Client: The target is UPF0102 protein H5P28_12440 from Cerasicoccaceae: MMLEKLGLRAPSDRAGRGRFGERKAAAFLRKKGYRVLVRNWRAGHDELDLVCQEGEVLVFVEVRTRDESALVGGFHSVTEEKKTRLRRACRAYLKQLRKHPAHTRFDIVELRLGQRGDFALYHHPNVSLFNQT

The starting nanobody, numbered sequentially along its chain, is: QVQLVESGGGLVQAGGSLRLSCAASGATRPIDEWTWFRQAPGKEREFVAAVKTSSGSTTYLPSVKGRFTISRDNAKNTVYLQMSSLKPEDTAVYYCGGLIIDLSGNPSLHFYWGQGTQVTVSS

The predicted pose of the binder on its target:
Amino acid sequence: MMLEKLGLRAPSDRAGRGRFGERKAAAFLRKKGYRVLVRNWRAGHDELDLVCQEGEVLVFVEVRTRDESALVGGFHSVTEEKKTRLRRACRAYLKQLRKHPAHTRFDIVELRLGQRGDFALYHHPNVSLFNQT
Amino acid sequence: QVQLVESGGGLVQAGGSLRLSCAASGATRPIDEWTWFRQAPGKEREFVAAVKTSSGSTTYLPSVKGRFTISRDNAKNTVYLQMSSLKPEDTAVYYCGGLIIDLSGNPSLHFYWGQGTQVTVSS
């Protein structure tokens, strides 16, 4: 865990809270044995928060940072417009690879910010974005 | 509901000692990593010490290394900070932090803060 190096207070602004969430997600996934390949990858106006490798699986990760009191969480709060952009970004990343990965997966990491710096992180592996399963 | 409760703060003369404690209540799982932070008036909260409960591995802020000792009692789900050779610059509210990692089902990680305990070191 890298808490002693990352500072303790989530930034007050939205962009800073997003970066805080991404750093926590990356640290958590590394602790789980994932290799973080790319952060904040861009293709035009579409972006991917994290691209990771777990064994032979290429894992696309969307990081969502929300207040603990949010009414809707997880993947259900992602709009169809956002899902369309995520699909497009994932496909763009795959097209620029020299070697096609054997397996791909889409994950969500949800960071819920509580009072006084408390937070919870939930990892939702293998979320349906592209297909029926 | 997990709550962290600090105790052991107070007023002490420079060169003195205090022992802070922090116990977790309402936890269904043991704390995986304990931390101590402090915040002086008008300053940012700063890291003081951390300990991993499984290995006992510790990390310290350089300015307190050799004077402060973090320890834990896994059976009591409690962390301690033994503070010695205290200086006026150690005056701050001390907060414990606890990290719980749950790898069952969908993985999760929870970080909790205590409410803080005041330490005042008079010259």
């Amino acid at each position: 865990m890298m808490l002693e190096k990352l500072g303790l207070r989530a930034p007050s602004d939205r962009a800073g809270r997003g970066r805080f969430g991404e750093r926590k997600a990356a640290a958590f996934l590394r602790k789980k044995g994932y290799r973080v390949l790319v952060r904040n990858w861009r293709a035009g106006h579409d972006e991917l928060d994290l691209v990771c490798q777990e064994g032979e699986v290429l894992v696309f990760v969307e990081v969502r940072t929300r207040d603990e009191s949010a009414l809707v969480g997880g993947f259900h709060s992602v709009t169809e417009e956002k899902k369309t952009r995520l699909r497009r970004a994932c496909r763009a990343y795959l097209k620029q690879l020299r070697k096609h990965p054997a397996h791909t997966r889409f994950d969500i990491v949800e960071l819920r910010l509580g009072q006084r710096g408390d937070f919870a992180l939930y990892h939702h592996p293998n979320v349906s974005l592209f297909n029926q399963t | 509901q997990v709550q962290l409760v600090e105790s052991g703060g107070g007023l002490v003369q420079a060169g003195g000692s205090l022992r802070l404690s922090c116990a977790a209540s309402g936890a269904t799982r043991p704390i995986d990593e304990w931390t101590w932070f402090r915040q002086a008036p008008g300053k940012e909260r700063e890291f003081v010490a951390a300990v991993k409960t499984s290995s006992g591995s510790t990390t310290y802020l350089p300015s307190v290394k050799g004077r402060f000792t973090i320890s834990r009692d896994n059976a009591k789900n409690t962390v301690y900070l033994q503070m010695s050779s205290l200086k006026p610059e150690d005056t701050a509210v001390y907060y414990c932090g606890g990290l719980i990692i749950d790898l069952s089902g969908n993985p999760s990680l929870h970080f909790y803060w205590g409410q803080g305990t005041q330490v005042t070191v008079s010259s």

Consultant: Every structure and effect on binding here comes from a prediction model, not from measurement.

Client: The first step combines P107W and L109Y in CDR3. What happens?

Consultant: Predicted affinity is about unchanged, so the starting sequence remains the working design. Both positions keep their backbone hydrogen bonds to the target, at His123 and Leu121. The larger rings mostly rearrange the packing: Trp107 loses target Phe28, while Tyr109 trades target Phe119 for Lys31.

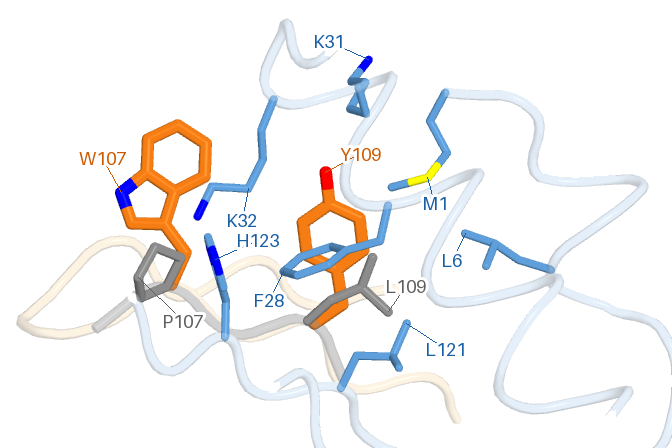
P107W and L109Y, with old side chains gray, new ones orange, and target residues including Phe28, Lys31 and Lys32 blue. Only one of the repeated predictions is pictured each time, with dashes for its possible hydrogen bonds; a bond that most other predictions lack is treated as absent in the text.

Client: What about S104R, in the same loop?

Consultant: The model finds binding about equally likely, and Ser104 stays. Neither serine nor arginine makes a lasting contact with the target.

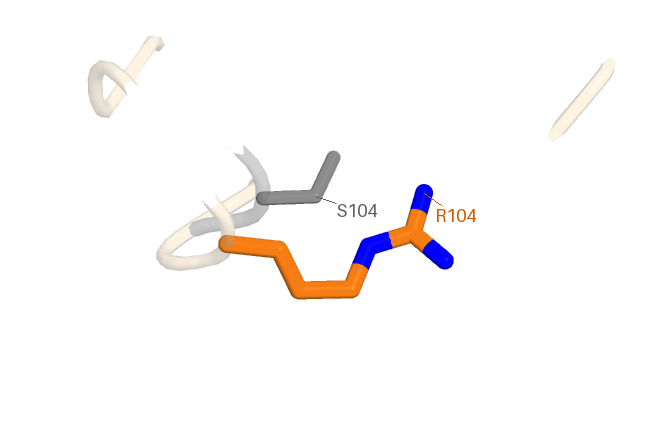
S104R, with no target residue near enough to draw.

Client: And Y112H?

Consultant: Predicted affinity holds level, so the mutation is dropped. Either ring only grazes target Asp118, and a new contact between binder Phe111 and target Leu6 brings no evident benefit.

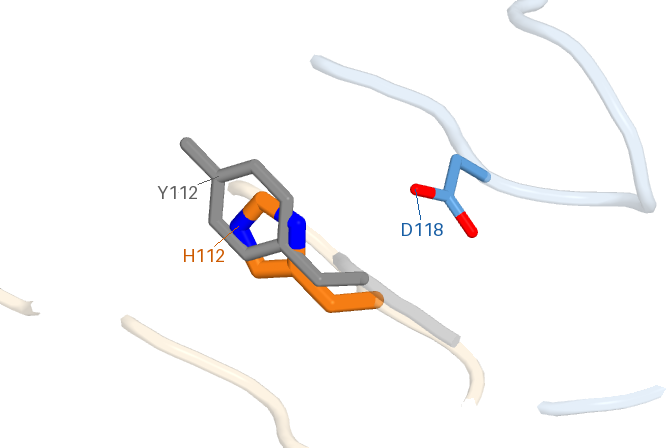
Y112H beside target Asp118.

Client: How do S108Q and F111L fare together?

Consultant: Predicted affinity increases, and both enter the working design. Ser108 lay against target Tyr122, whereas Gln108 meets Phe28 and hydrogen-bonds to Lys32 and the backbones of Leu121 and His123. Leu111 keeps the packing and backbone bond with target Phe119, while exchanging Leu3 for Leu6. Neither mutation can take the credit alone.

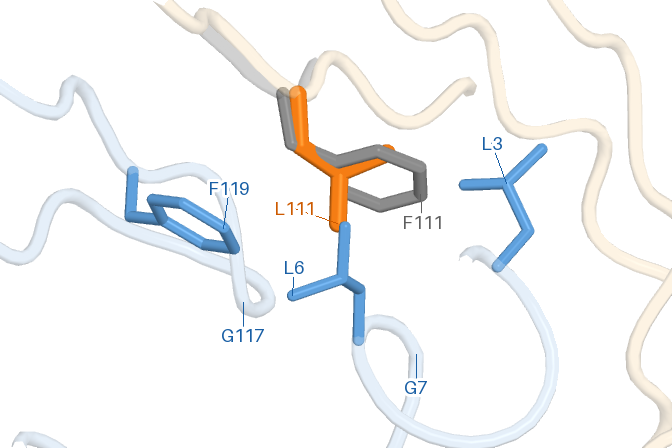
F111L among target Leu3, Leu6 and Phe119.

Client: What does L99D do, near the start of CDR3?

Consultant: The nanobody is far less likely to bind, by the model, so Leu99 stays. It rests against target Leu3 and Leu6, a greasy patch that probably suits a charge poorly. The variant cannot be placed reliably, so its contacts are unknown.

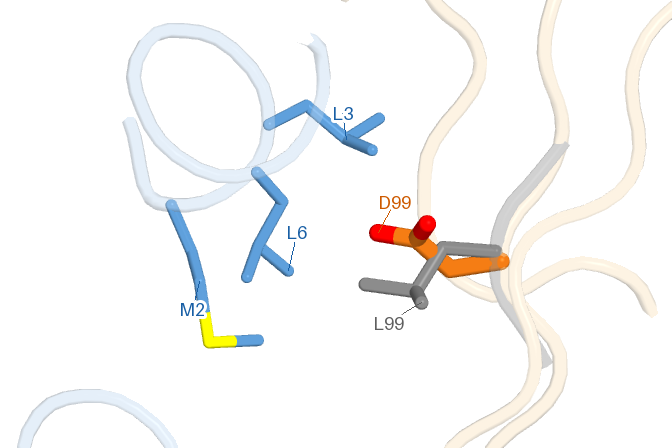
L99D laid onto the earlier design's pose, near target Met2, Leu3 and Leu6.

Client: And Q108A?

Consultant: Predicted affinity increases greatly, and Ala108 is carried forward. It keeps the contact with target Phe28 and the backbone bond to Leu121. Glutamine's bonds to target Lys32 and His123 disappear, but the binder's Leu103 backbone and Asn106, respectively, take them up. A small side chain may let the loop settle more comfortably.

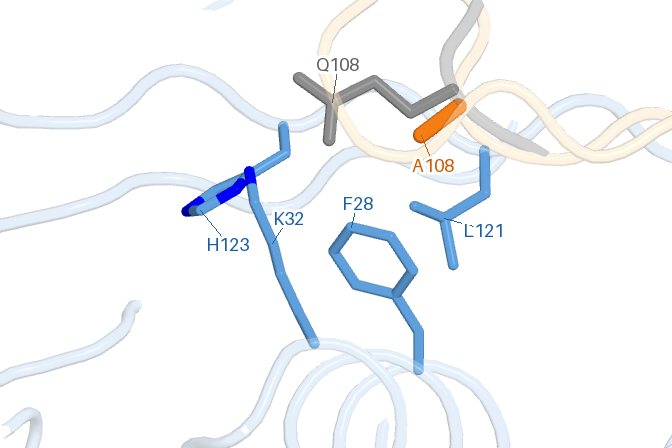
Q108A with target Phe28, Lys32, Leu121 and His123.

Client: With Ala108 in place, what does L99D give?

Consultant: A large decrease in predicted affinity, so the working design keeps leucine. The binder shifts, and Asp99 forms a salt bridge with target Lys24 in place of leucine's packing against Leu3 and Leu6. Binder Asp32 pairs with target Lys31, and binder Glu33 with Arg23 and Lys24. These charge pairs apparently fail to make up for the lost packing.

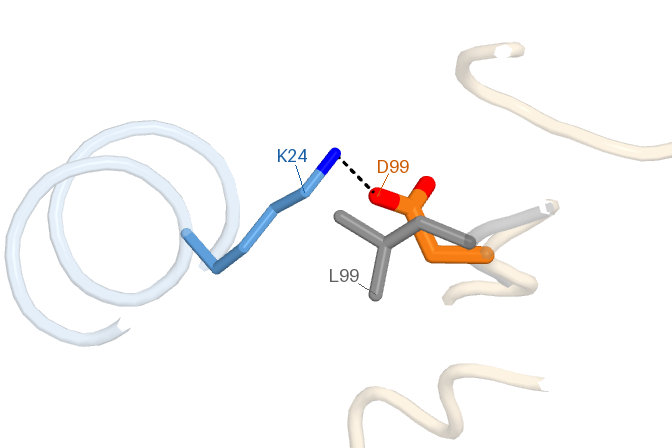
L99D by target Lys24, with the old binder laid onto the new pose.

Client: The next step pairs R29F in CDR1 with L111F.

Consultant: Binding becomes less likely, by the model, and the pair is set aside. Position 29 has no stable target contact with either side chain. Phe111 holds on to target Phe119 but loses Leu6, a plausible cause, though the two mutations are not separated.

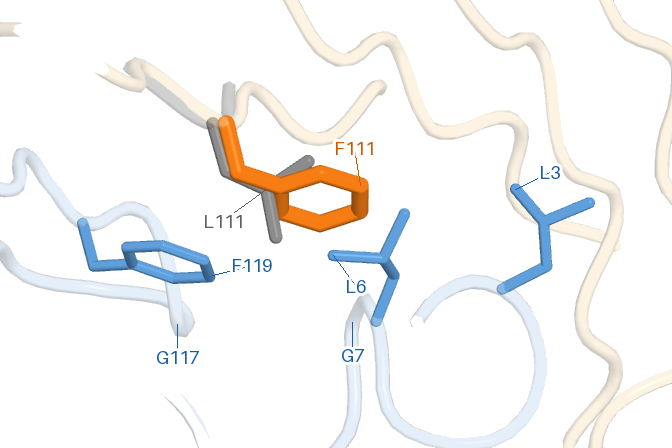
L111F near target Leu3, Leu6 and Phe119.

Client: What about L111I?

Consultant: Predicted affinity decreases sharply, so Leu111 stays. Isoleucine retains target Leu6 and Phe119 and adds Leu3, while binder Leu99 trades target Leu6 for Met2. Branching nearer the backbone may fit awkwardly, but the contacts do not explain so large a drop.

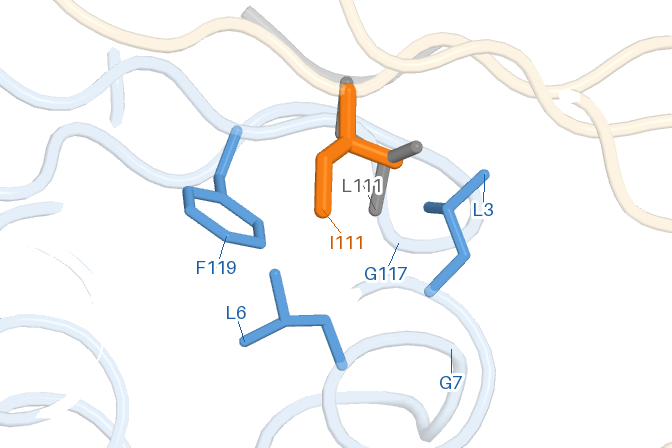
L111I near target Leu3, Leu6 and Phe119.

Client: And T59R in CDR2, together with L109N?

Consultant: The model makes binding far less likely, and neither is kept. No dependable complex emerges. Thr59 only brushed target Met1 and Glu4, whereas Leu109 nestled among Met2, Phe28 and Leu121. A polar amide probably suits that hydrophobic site badly, although the arginine could also contribute.

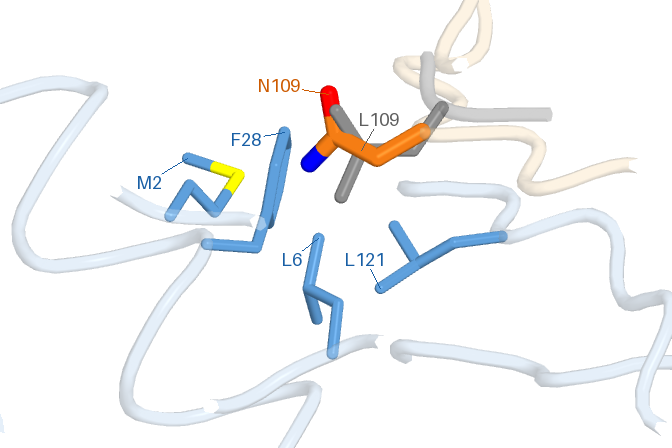
L109N laid onto the earlier design's pose, among target Met2, Phe28 and Leu121.

Client: How about L103P with L111Y?

Consultant: Predicted affinity decreases steeply, and both are discarded. The binder's placement becomes uncertain. Leu103 touched target Phe28 and bonded to Lys32 through its backbone, which proline might distort. Tyrosine adds bulk and a hydroxyl where Leu111 met target Leu6 and Phe119. Either mutation could be responsible.

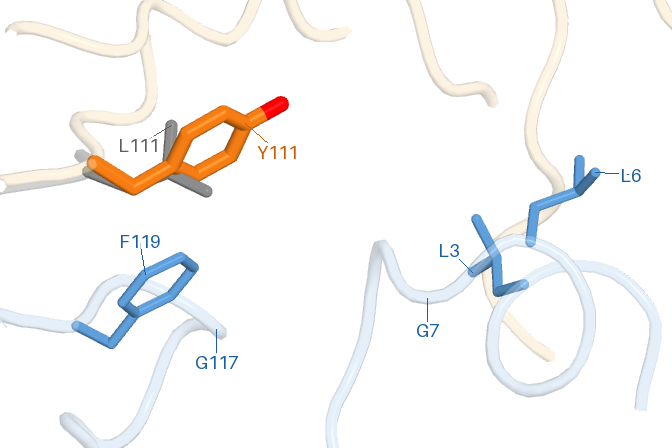
L111Y with target Leu3, Leu6 and Phe119.

Client: What does S104R do in the current working design?

Consultant: Predicted affinity is again essentially the same, and serine stays. Neither side chain engages the target steadily, so the added charge seems to have no partner.

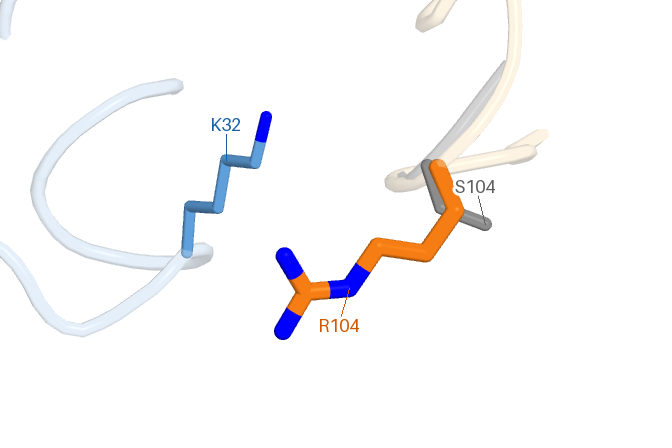
S104R near target Lys32.

Client: And Y112F?

Consultant: It is about as likely to bind, by the model, so Tyr112 remains. With or without its hydroxyl, the ring just skims target Asp118. Binder Glu33 gains hydrogen bonds to the backbone of target Met2 and Leu3, with no clear payoff.

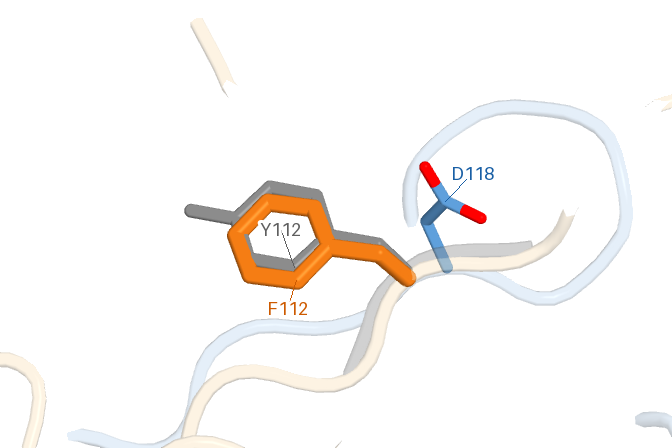
Y112F beside target Asp118.

Client: What happens when R29F, L99D and L111F come together?

Consultant: Predicted affinity increases, and all three join the working design. The binder shifts, with positions 99 and 111 both leaving target Leu6. Asp99 forms a salt bridge with target Lys24, while Phe111 lies against Phe20, Lys24 and Phe119, keeping its backbone bond. Binder Glu33 pairs with target Arg23 and Lys24, and binder Phe29 still has no steady contact.

On this same background, L99D alone and the other two as a pair each lowered predicted affinity. A reasonable inference is that aspartate favors the shifted arrangement, where phenylalanine supplies packing that leucine cannot. Any role for R29F remains unresolved.

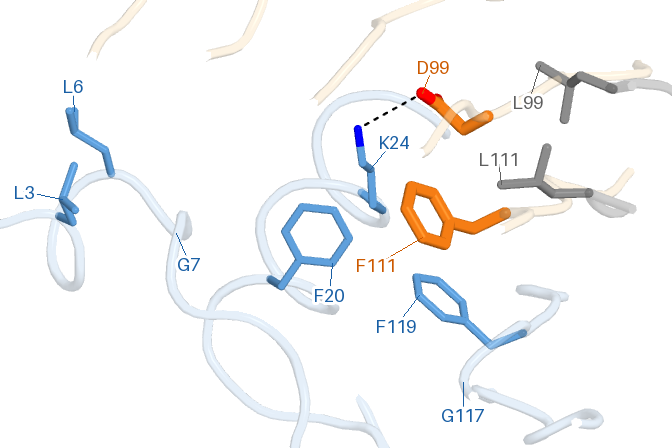
L99D and L111F with target Leu3, Leu6, Phe20, Lys24 and Phe119.

Client: What about L103Q, F111M and Y112R?

Consultant: That variant is much less likely to bind, by the model, and is not adopted. It has no trustworthy placement. The mutations remove Leu103 from beside target Lys31, take away the ring lying against target Phe20, Lys24 and Phe119, and add a positive charge. Losing the ring may matter, but this step does not isolate it.

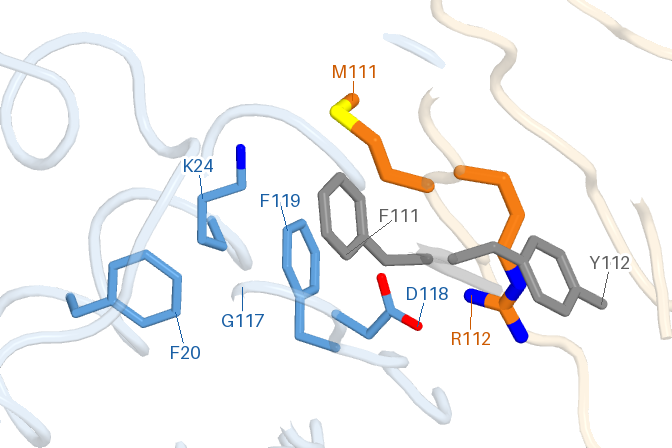
F111M and Y112R with target Phe20, Lys24, Asp118 and Phe119.

Client: And P107Y with Y112K?

Consultant: Predicted affinity decreases greatly, so the working design stands. Pro107 rested on target Phe28, whereas Tyr107 meets Lys32. Lys112 presses closer to target Asp118 than tyrosine did, but forms no salt bridge. Lost proline packing or rigidity may be costly in this arrangement, though tryptophan was tolerated there earlier, and the lysine may share the blame.

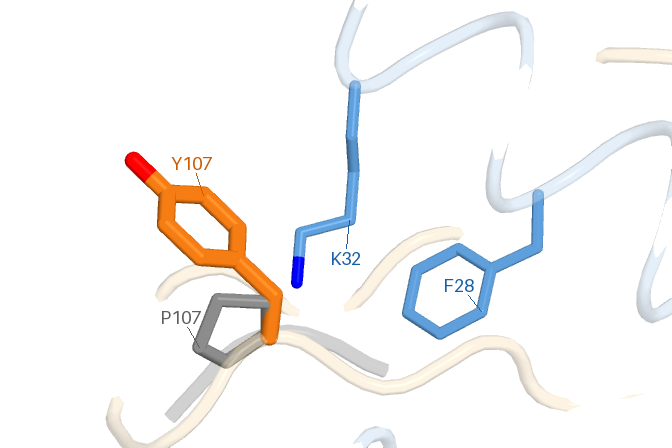
P107Y with target Phe28 and Lys32.

Client: Which design comes out best overall?

Consultant: The one carrying R29F, L99D and S108A relative to the start, with Phe111 restored. By the model, it is far more likely to bind than the starting nanobody, and its interface is confidently predicted: QVQLVESGGGLVQAGGSLRLSCAASGATFPIDEWTWFRQAPGKEREFVAAVKTSSGSTTYLPSVKGRFTISRDNAKNTVYLQMSSLKPEDTAVYYCGGDIIDLSGNPALHFYWGQGTQVTVSS

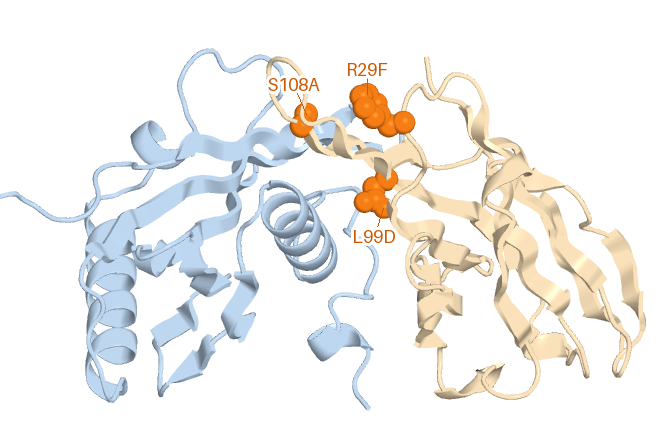
The whole final complex, with the target pale blue, the binder pale orange and side chains that differ from the start as orange spheres.

Client: So what does this target want from a binder?

Consultant: The predictions favor a CDR3 that runs along the target's strand, with backbone bonds from binder Leu109 to target Leu121 and from binder Phe111 to target Phe119. Framework Trp113 extends this pairing to target Gly117 and Asp118. They favor small alanine over glutamine at 108, and hydrophobic side chains at 101, 107 and 109 around target Phe28.

Acidic binder residues complement the basic helix: Asp32 faces target Lys31, Glu33 faces Arg23 and Lys24, and Asp99 faces Lys24. Positions 99 and 111 are best chosen together, as two leucines against target Leu6 or, better in the design that also carries Phe29, as aspartate with phenylalanine.

The predictions argue against Asp99 alongside Leu111 and against isoleucine at 111. Less certainly, they disfavor a small polar residue at 109, tyrosine or methionine at 111 and positive charge at 112, all seen only with other mutations. Arginine at 104 and ring swaps at 112 offer no predicted gain.